Side-chain substitutions in a minibinder against a DUF5615 family PIN-like protein

The target was a bacterial PIN-like protein of the DUF5615 family. Its binding site consisted mainly of a helical stretch near the C-terminus and the strand that follows.

Target sequence: MRFLVDEQLPPALARYLSLAGHDAQHVSDIGLARAADSVVWREAMRIGAILVSKDEDFVSLVPSSQGQGRLIWMRTGNASRAAIIQTFEAALPQLLEALASGESIIEVNDGQSSS

Starting minibinder, 92 residues: QNALQRFLAELRALLARLRRRREERERIPGVRVHRRVRINVEPRRGGYFAPVTVIIVEETYDRRGRLIERKPPEYIRREFFVSRRDLRAYWQ

Predicted starting complex, target first:
């Protein structure tokens, strides 16, 4: 699968996904560091990438994308870079199943928020 | 098969059922189904991943964008242990 990792998430997450056999880039790798959310969203859809972001503002954009936009919403709060990657690693099998089934909005929580 | 593989098989079956339900519902002109999948994991040193909860929230909207149904959440929760090494072997 192809992933685009947003500015607020560590570049090491994109490298992690690449080592797992996926096509993954961080926005800084493609010249979109500090780009507006609308630019990042359009680029993700243009290249067929699943956007990985902490920003809930992308959630409202998925329904209007007519099946083109897919989002992994990381709800890990102010977790360290290592904790974010560990949480993503733990969720990755379930993420891949949901994406393969055609789900377009997937939230990932690290168990620190109330239900 | 290990506990992770069994959990993923259960998840796959649930998602397949819900995909068929969405396809049937969206045959009605103007009706749209939105789903959100929530994955709760508690990663620990050494790769312990229990409890794992996957929650699926489904809402149905009319052509005007008004909510016409919100189904009770469906979920799968299991407790099992998987080492980080075994987890990485799953997708390498």
């Amino acid at each position: 699968m192809r992933f685009l990792v947003d500015e607020q998430l560590p570049p090491a997450l994109a490298r992690y996904l690449s080592l797992a056999g996926h096509d993954a880039q961080h926005v800084s790798d493609i010249g979109l560091a500090r780009a507006a959310d609308s630019v990042v969203w359009r680029e993700a859809m243009r290249i067929g990438a699943i956007l990985v972001s902490k920003d809930e503002d992308f959630v409202s954009l998925v329904p209007s994308s007519q099946g083109q936009g897919r989002l992994i919403w990381m709800r890990t709060g102010n977790a360290s870079r290592a904790a974010i990657i560990q949480t993503f690693e733990a969720a990755l099998p379930q993420l891949l199943e949901a994406l393969a089934s055609g789900e377009s909005i997937i939230e990932v929580n690290d168990g620190q928020s109330s239900s | 098969q290990n506990a992770l593989q069994r959990f993923l098989a259960e998840l796959r079956a649930l998602l397949a059922r819900l995909r068929r339900r969405r396809e049937e519902r969206e045959r009605i002109p103007g009706v749209r189904v939105h789903r959100r999948v929530r994955i709760n994991v508690e990663p620990r040193r050494g790769g312990y991943f229990a409890p794992v909860t996957v929650i699926i929230v489904e809402e149905t909207y009319d052509r005007r964008g008004r909510l016409i149904e919100r189904k009770p959440p469906e979920y799968i929760r299991r407790e099992f242990f998987v080492s980080r090494r075994d987890l990485r072997a799953y997708w390498q």

The binder's first strand paired with the target strand, V37, I39 and V41 making backbone hydrogen bonds to target I105, E107 and N109. Its first helix lay along target P93 to E103, and its second helix met target E89, L92 and P93.

All structures and binding changes here came from computational prediction, not measurement. Each mutant was made from and compared with the template, the best design up to that point.

1. In comparison to the starting template, the mutant carrying L8A+R38N showed no change in predicted affinity. A8 lost the leucine's contacts with target P93 and Q94, and N38 exchanged a salt bridge to target E107 for a hydrogen bond to N109. New contacts may have offset the losses, but neither substitution was kept.

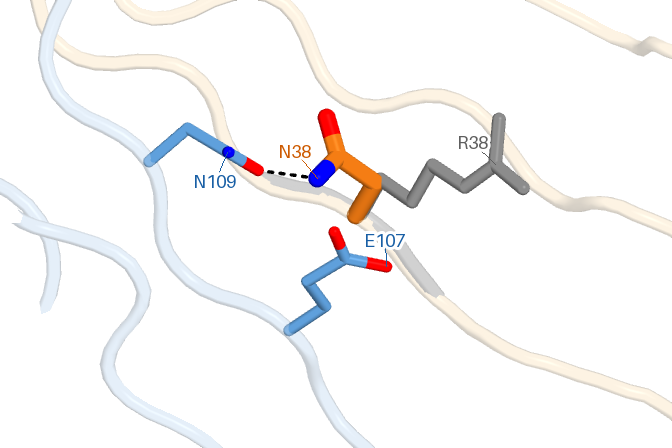
R38N beside target E107 and N109, with the old side chain gray, the new one orange and target residues blue. Each close-up shows one of several predicted models, with close polar atoms joined by dashes; a bond that most other predictions lack is treated as absent in the text.

2. The modeled complex suggested that H34Y+V52N did not change binding. Y34 rested against target P63 as the histidine had, and N52, on the second strand, hydrogen-bonded to target Q94, which the valine had only grazed. The added bond brought no evident advantage, and the template stayed.

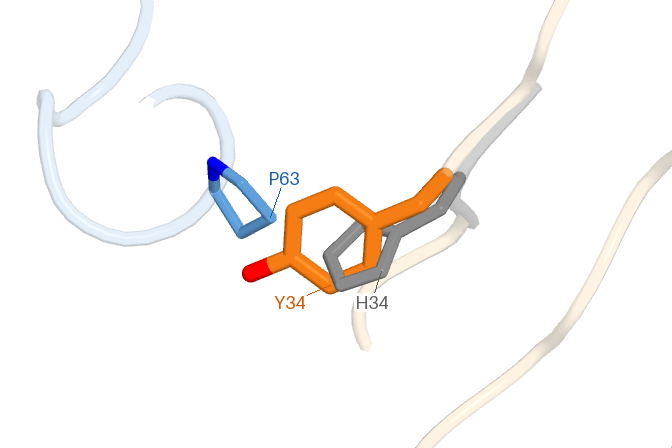
H34Y beside target P63.

3. R36K+I39R was predicted to be strongly destabilizing for binding. K36 lost the salt bridge to target E107. I39 had nestled among target A91, Q94, L95 and I106, whereas R39 kept neither those contacts nor the backbone bonds to target E107 and N109. A charge probably suited this largely nonpolar pocket poorly, though its effect was not isolated.

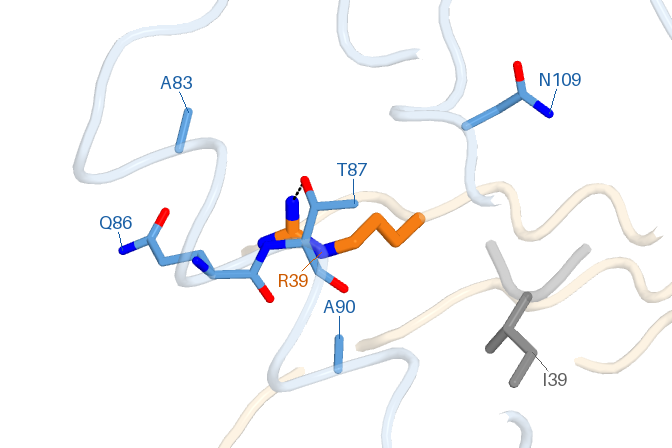
I39R near target A83, Q86, T87, A90 and N109, with the old binder laid onto the new pose.

4. In the presence of R35M+I39N, predicted binding appeared greatly diminished. The substitutions removed an arginine paired with target E103 and put a polar amide in place of the pocket isoleucine. The mutant could not be placed reliably on the target, so its new contacts were unknown.

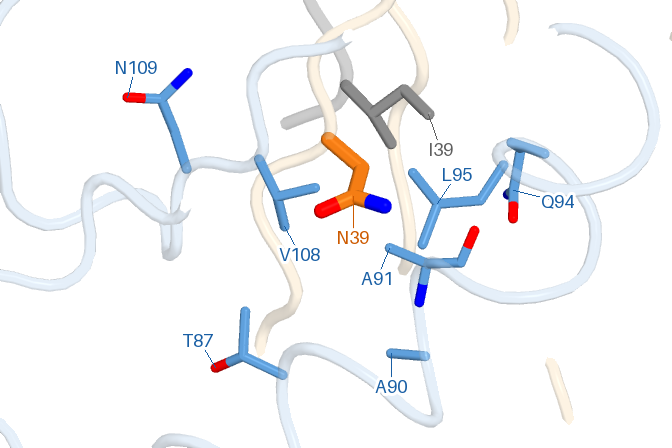
I39N laid onto the template's pose, near target T87, A90, A91, Q94, L95, V108 and N109.

5. With F7Y+R38A, the binder was expected to rank alongside the template. Y7, on the first helix, stayed against target Q94 and added a hydrogen bond to it, while A38 touched target E107 without a salt bridge. The effects may have cancelled or both been small, and the template was retained.

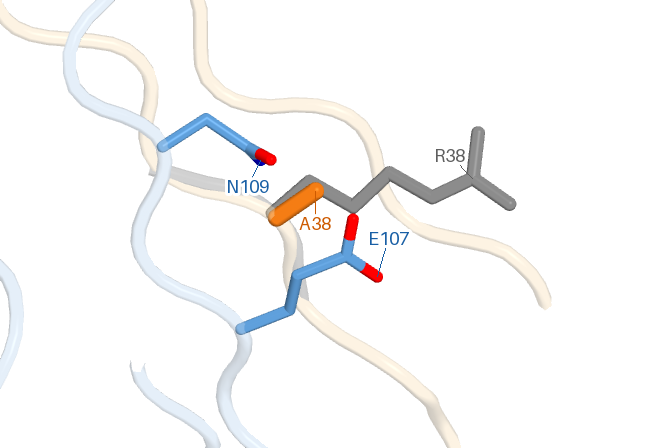
R38A beside target E107 and N109.

6. Once F49I+W91F was introduced, the design became a tighter binder in the prediction. Position 49, on the second strand, gave up its contact with target A90. On the second helix, W91 had touched target Y16, A20 and L92, while F91 met E89 and L92, and neighboring binder Y90 reached target L96. The smaller ring may have seated this helix better. This mutant became the template.

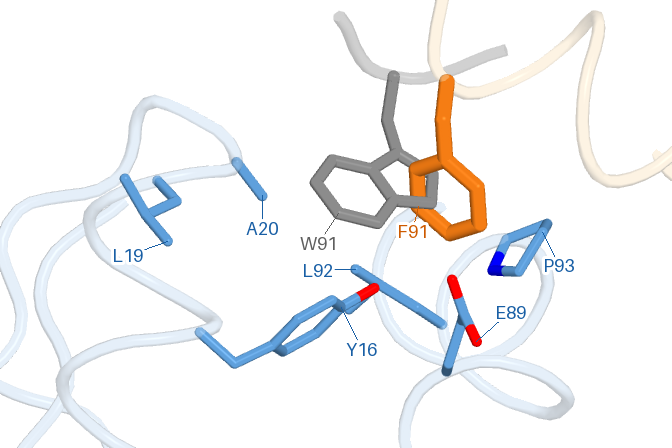
W91F among target Y16, L19, A20, E89, L92 and P93.

7. Compared with the new template, the mutant carrying L8M+R38M showed a loss of computed affinity. M8 kept target P93 and Q94 but no longer reached E97, and M38 lay against target E107 with no charge to pair with it. Either loss could have contributed.

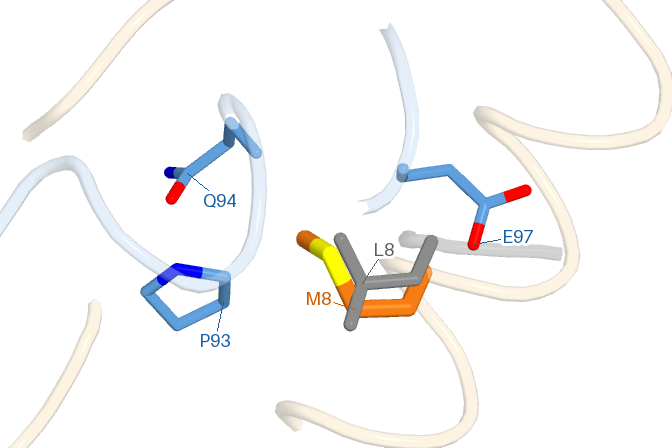
L8M beside target P93, Q94 and E97.

8. Modeling suggested that L4W+Y48V loosened binding greatly. W4 still touched target P93, but V48 lost the tyrosine's contact with target A90. Binder L8 and L11 also lost target E97, so the bulky tryptophan may have shifted the first helix.

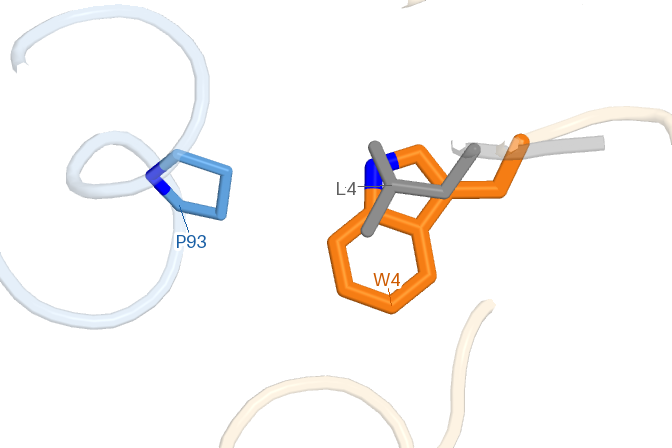
L4W beside target P93.

9. For R36I+A50I, the computed verdict was stabilizing for binding. I36 gave up the salt bridge to target E107 but stayed against I105, and I50 settled onto target Q94, which alanine had scarcely reached. Isoleucine favors strands, so it may have supported both binder strands besides supplying nonpolar surface. Both substitutions were carried into the template.

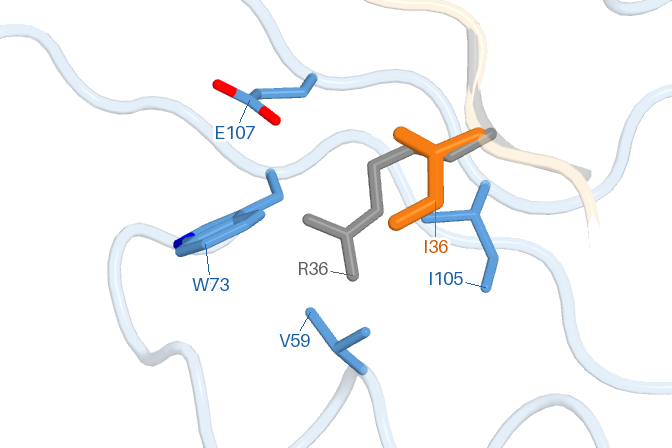
R36I near target V59, W73, I105 and E107.

10. With R12K+V41F present, modeled binding appeared sharply diminished. K12 touched target E97 but lost the salt bridge. V41 had fitted against target T87, A90 and A91, with backbone bonds to N109 and G111; F41 retained only T87. The ring was probably too large for this end of the strand pairing.

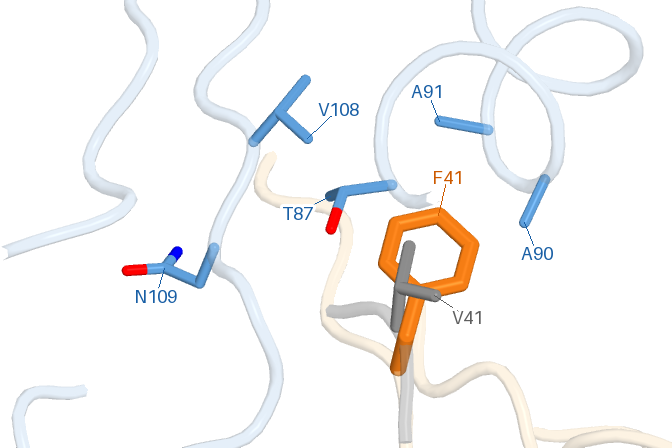
V41F among target T87, A90, A91, V108 and N109.

11. With I39K+Y90T, the binder was predicted to rank far below the template. I39 had contacted target Q94, L95 and I106, and Y90 had covered target P93 and L96. No dependable arrangement emerged for the mutant, so poor burial of the lysine remained only a plausible explanation.

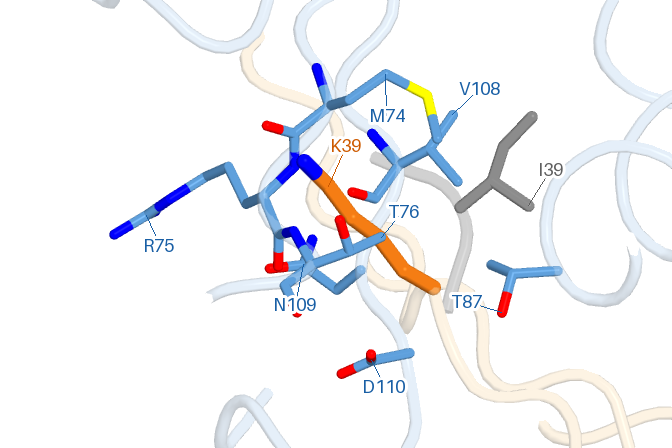
I39K laid onto the template's pose, near target M74, R75, T76, T87, V108, N109 and D110.

12. Once F7Q+I39F was introduced, predicted binding became neither tighter nor weaker. Q7 largely withdrew from target Q94. F39 preserved the isoleucine's pocket contacts and backbone bonds and also reached target A98, suggesting that the pocket accepted a larger side chain if it was hydrophobic. The template was unchanged.

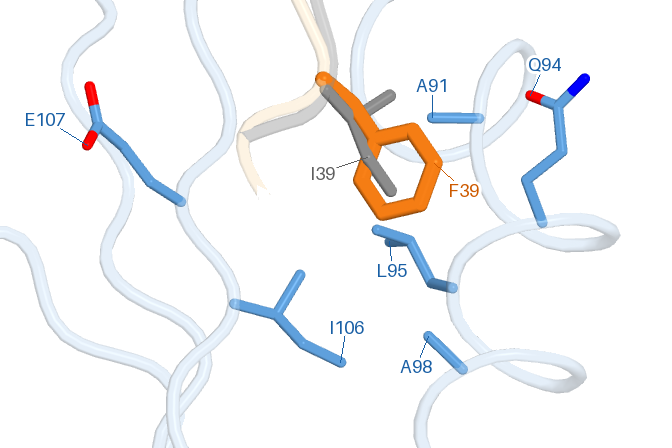
I39F among target A91, Q94, L95, A98, I106 and E107.

13. Relative to the template, the mutant carrying L11H+R38N lost predicted affinity. H11 replaced the leucine's packing against target Q94 and E97 with a hydrogen bond to Q94. N38 traded its salt bridge for hydrogen bonds to target E107 and N109. Since R38N had been tolerated in mutant 1, L11H was the likelier cause, although the template had changed since then.

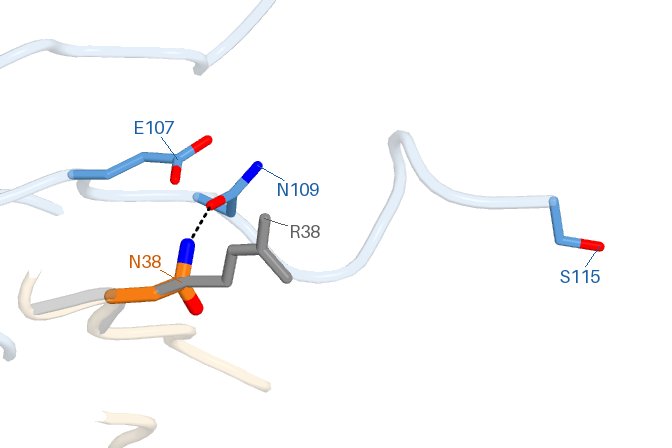
R38N beside target E107, N109 and S115.

14. The modeled complex indicated that R38Y+F91W loosened binding greatly. Y38 could not form the salt bridge to target E107, and the restored tryptophan touched target A20 and L92 rather than E89 and L92. This agreed with mutant 6 in favoring phenylalanine at 91, though neither mutant isolated that position.

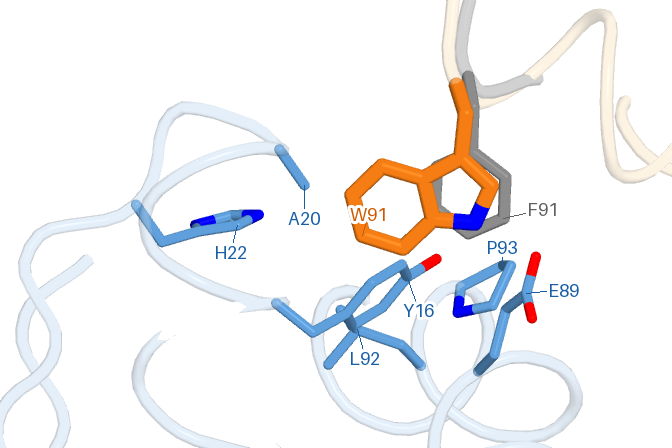
F91W among target Y16, A20, H22, E89, L92 and P93.

15. R12M+R38K was computed to be destabilizing for binding. M12 and K38 still touched target E97 and E107, respectively, but both salt bridges were gone. Lysine kept the charge, yet perhaps lacked the reach and geometry of arginine.

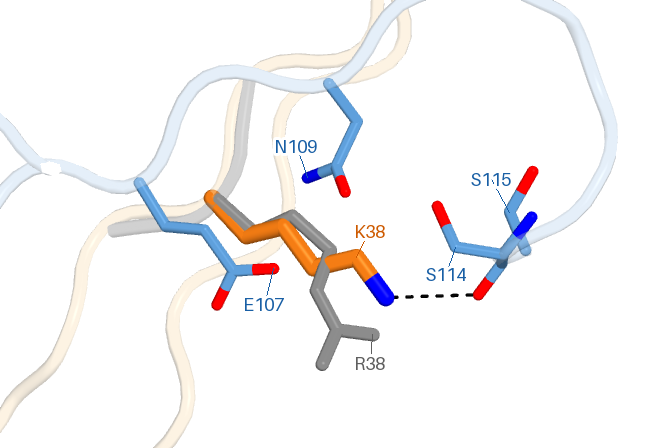
R38K beside target E107, N109, S114 and S115.

16. In the presence of V41F+I50K, predicted binding appeared much diminished. This time F41 kept the valine's side-chain contacts and added target V108, but lost the backbone bond to target G111. K50 let go of target Q94. Binder L4 and F91 also lost contacts, hinting that the ring was accommodated at a cost elsewhere.

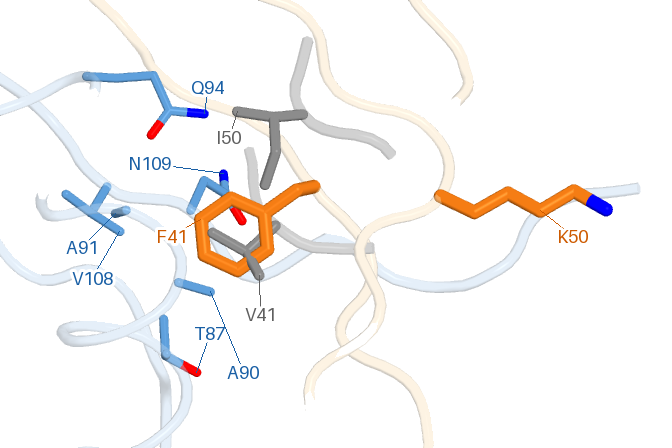
V41F+I50K near target T87, A90, A91, Q94, V108 and N109.

17. With R12H+L15Q, the binder was expected to rank below the template. H12 made a hydrogen bond to target E97 in place of the salt bridge. Q15 gained one to target S101 but lost the leucine's contact with E103. The new bonds apparently did not repay the lost charge pairing and packing.

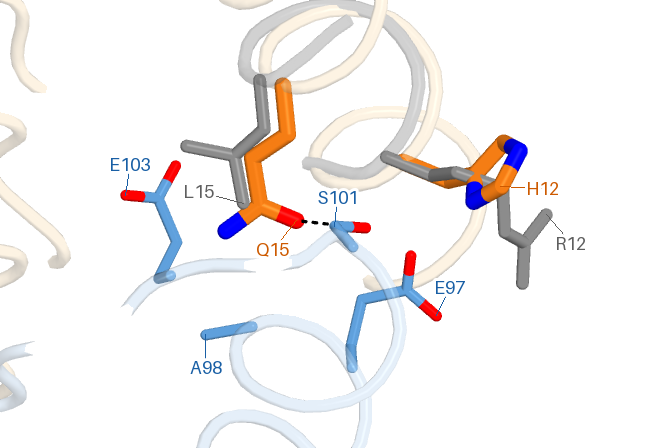
R12H+L15Q beside target E97, A98, S101 and E103.

The best design was mutant 9, which carried R36I+F49I+A50I+W91F. Its interface was modeled with confidence, and its predicted binding ranked far above that of the start.

Final sequence: QNALQRFLAELRALLARLRRRREERERIPGVRVHRIVRINVEPRRGGYIIPVTVIIVEETYDRRGRLIERKPPEYIRREFFVSRRDLRAYFQ

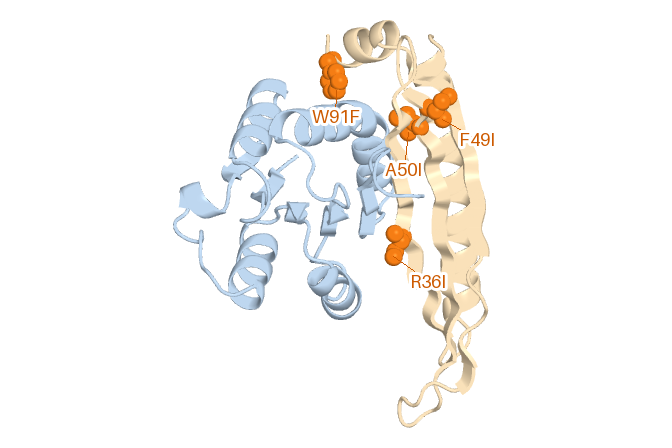
The final complex, with the target pale blue, the binder pale orange and side chains that differ from the start as orange spheres.

Overall, the predictions favored a binder strand paired through the backbone of V37, I39 and V41, with a hydrophobic side chain at 39, either isoleucine or phenylalanine, and a compact valine at 41. They favored isoleucines at 36 and 50, against target I105 and Q94, and phenylalanine at 91, against target E89 and L92. On the first helix, they favored leucines at 11 and 15 and an arginine at 12 to pair with target E97. Binder R38, paired with target E107, was replaceable in the starting design, but every later mutant lacking it ranked lower.

The choices to avoid were polar or charged residues at 39, phenylalanine at 41, and trading the first helix's packing or salt bridge for hydrogen bonds. Because substitutions always came in pairs, each preference was an inference, best supported where different mutants agreed, as at binder positions 12, 39 and 41.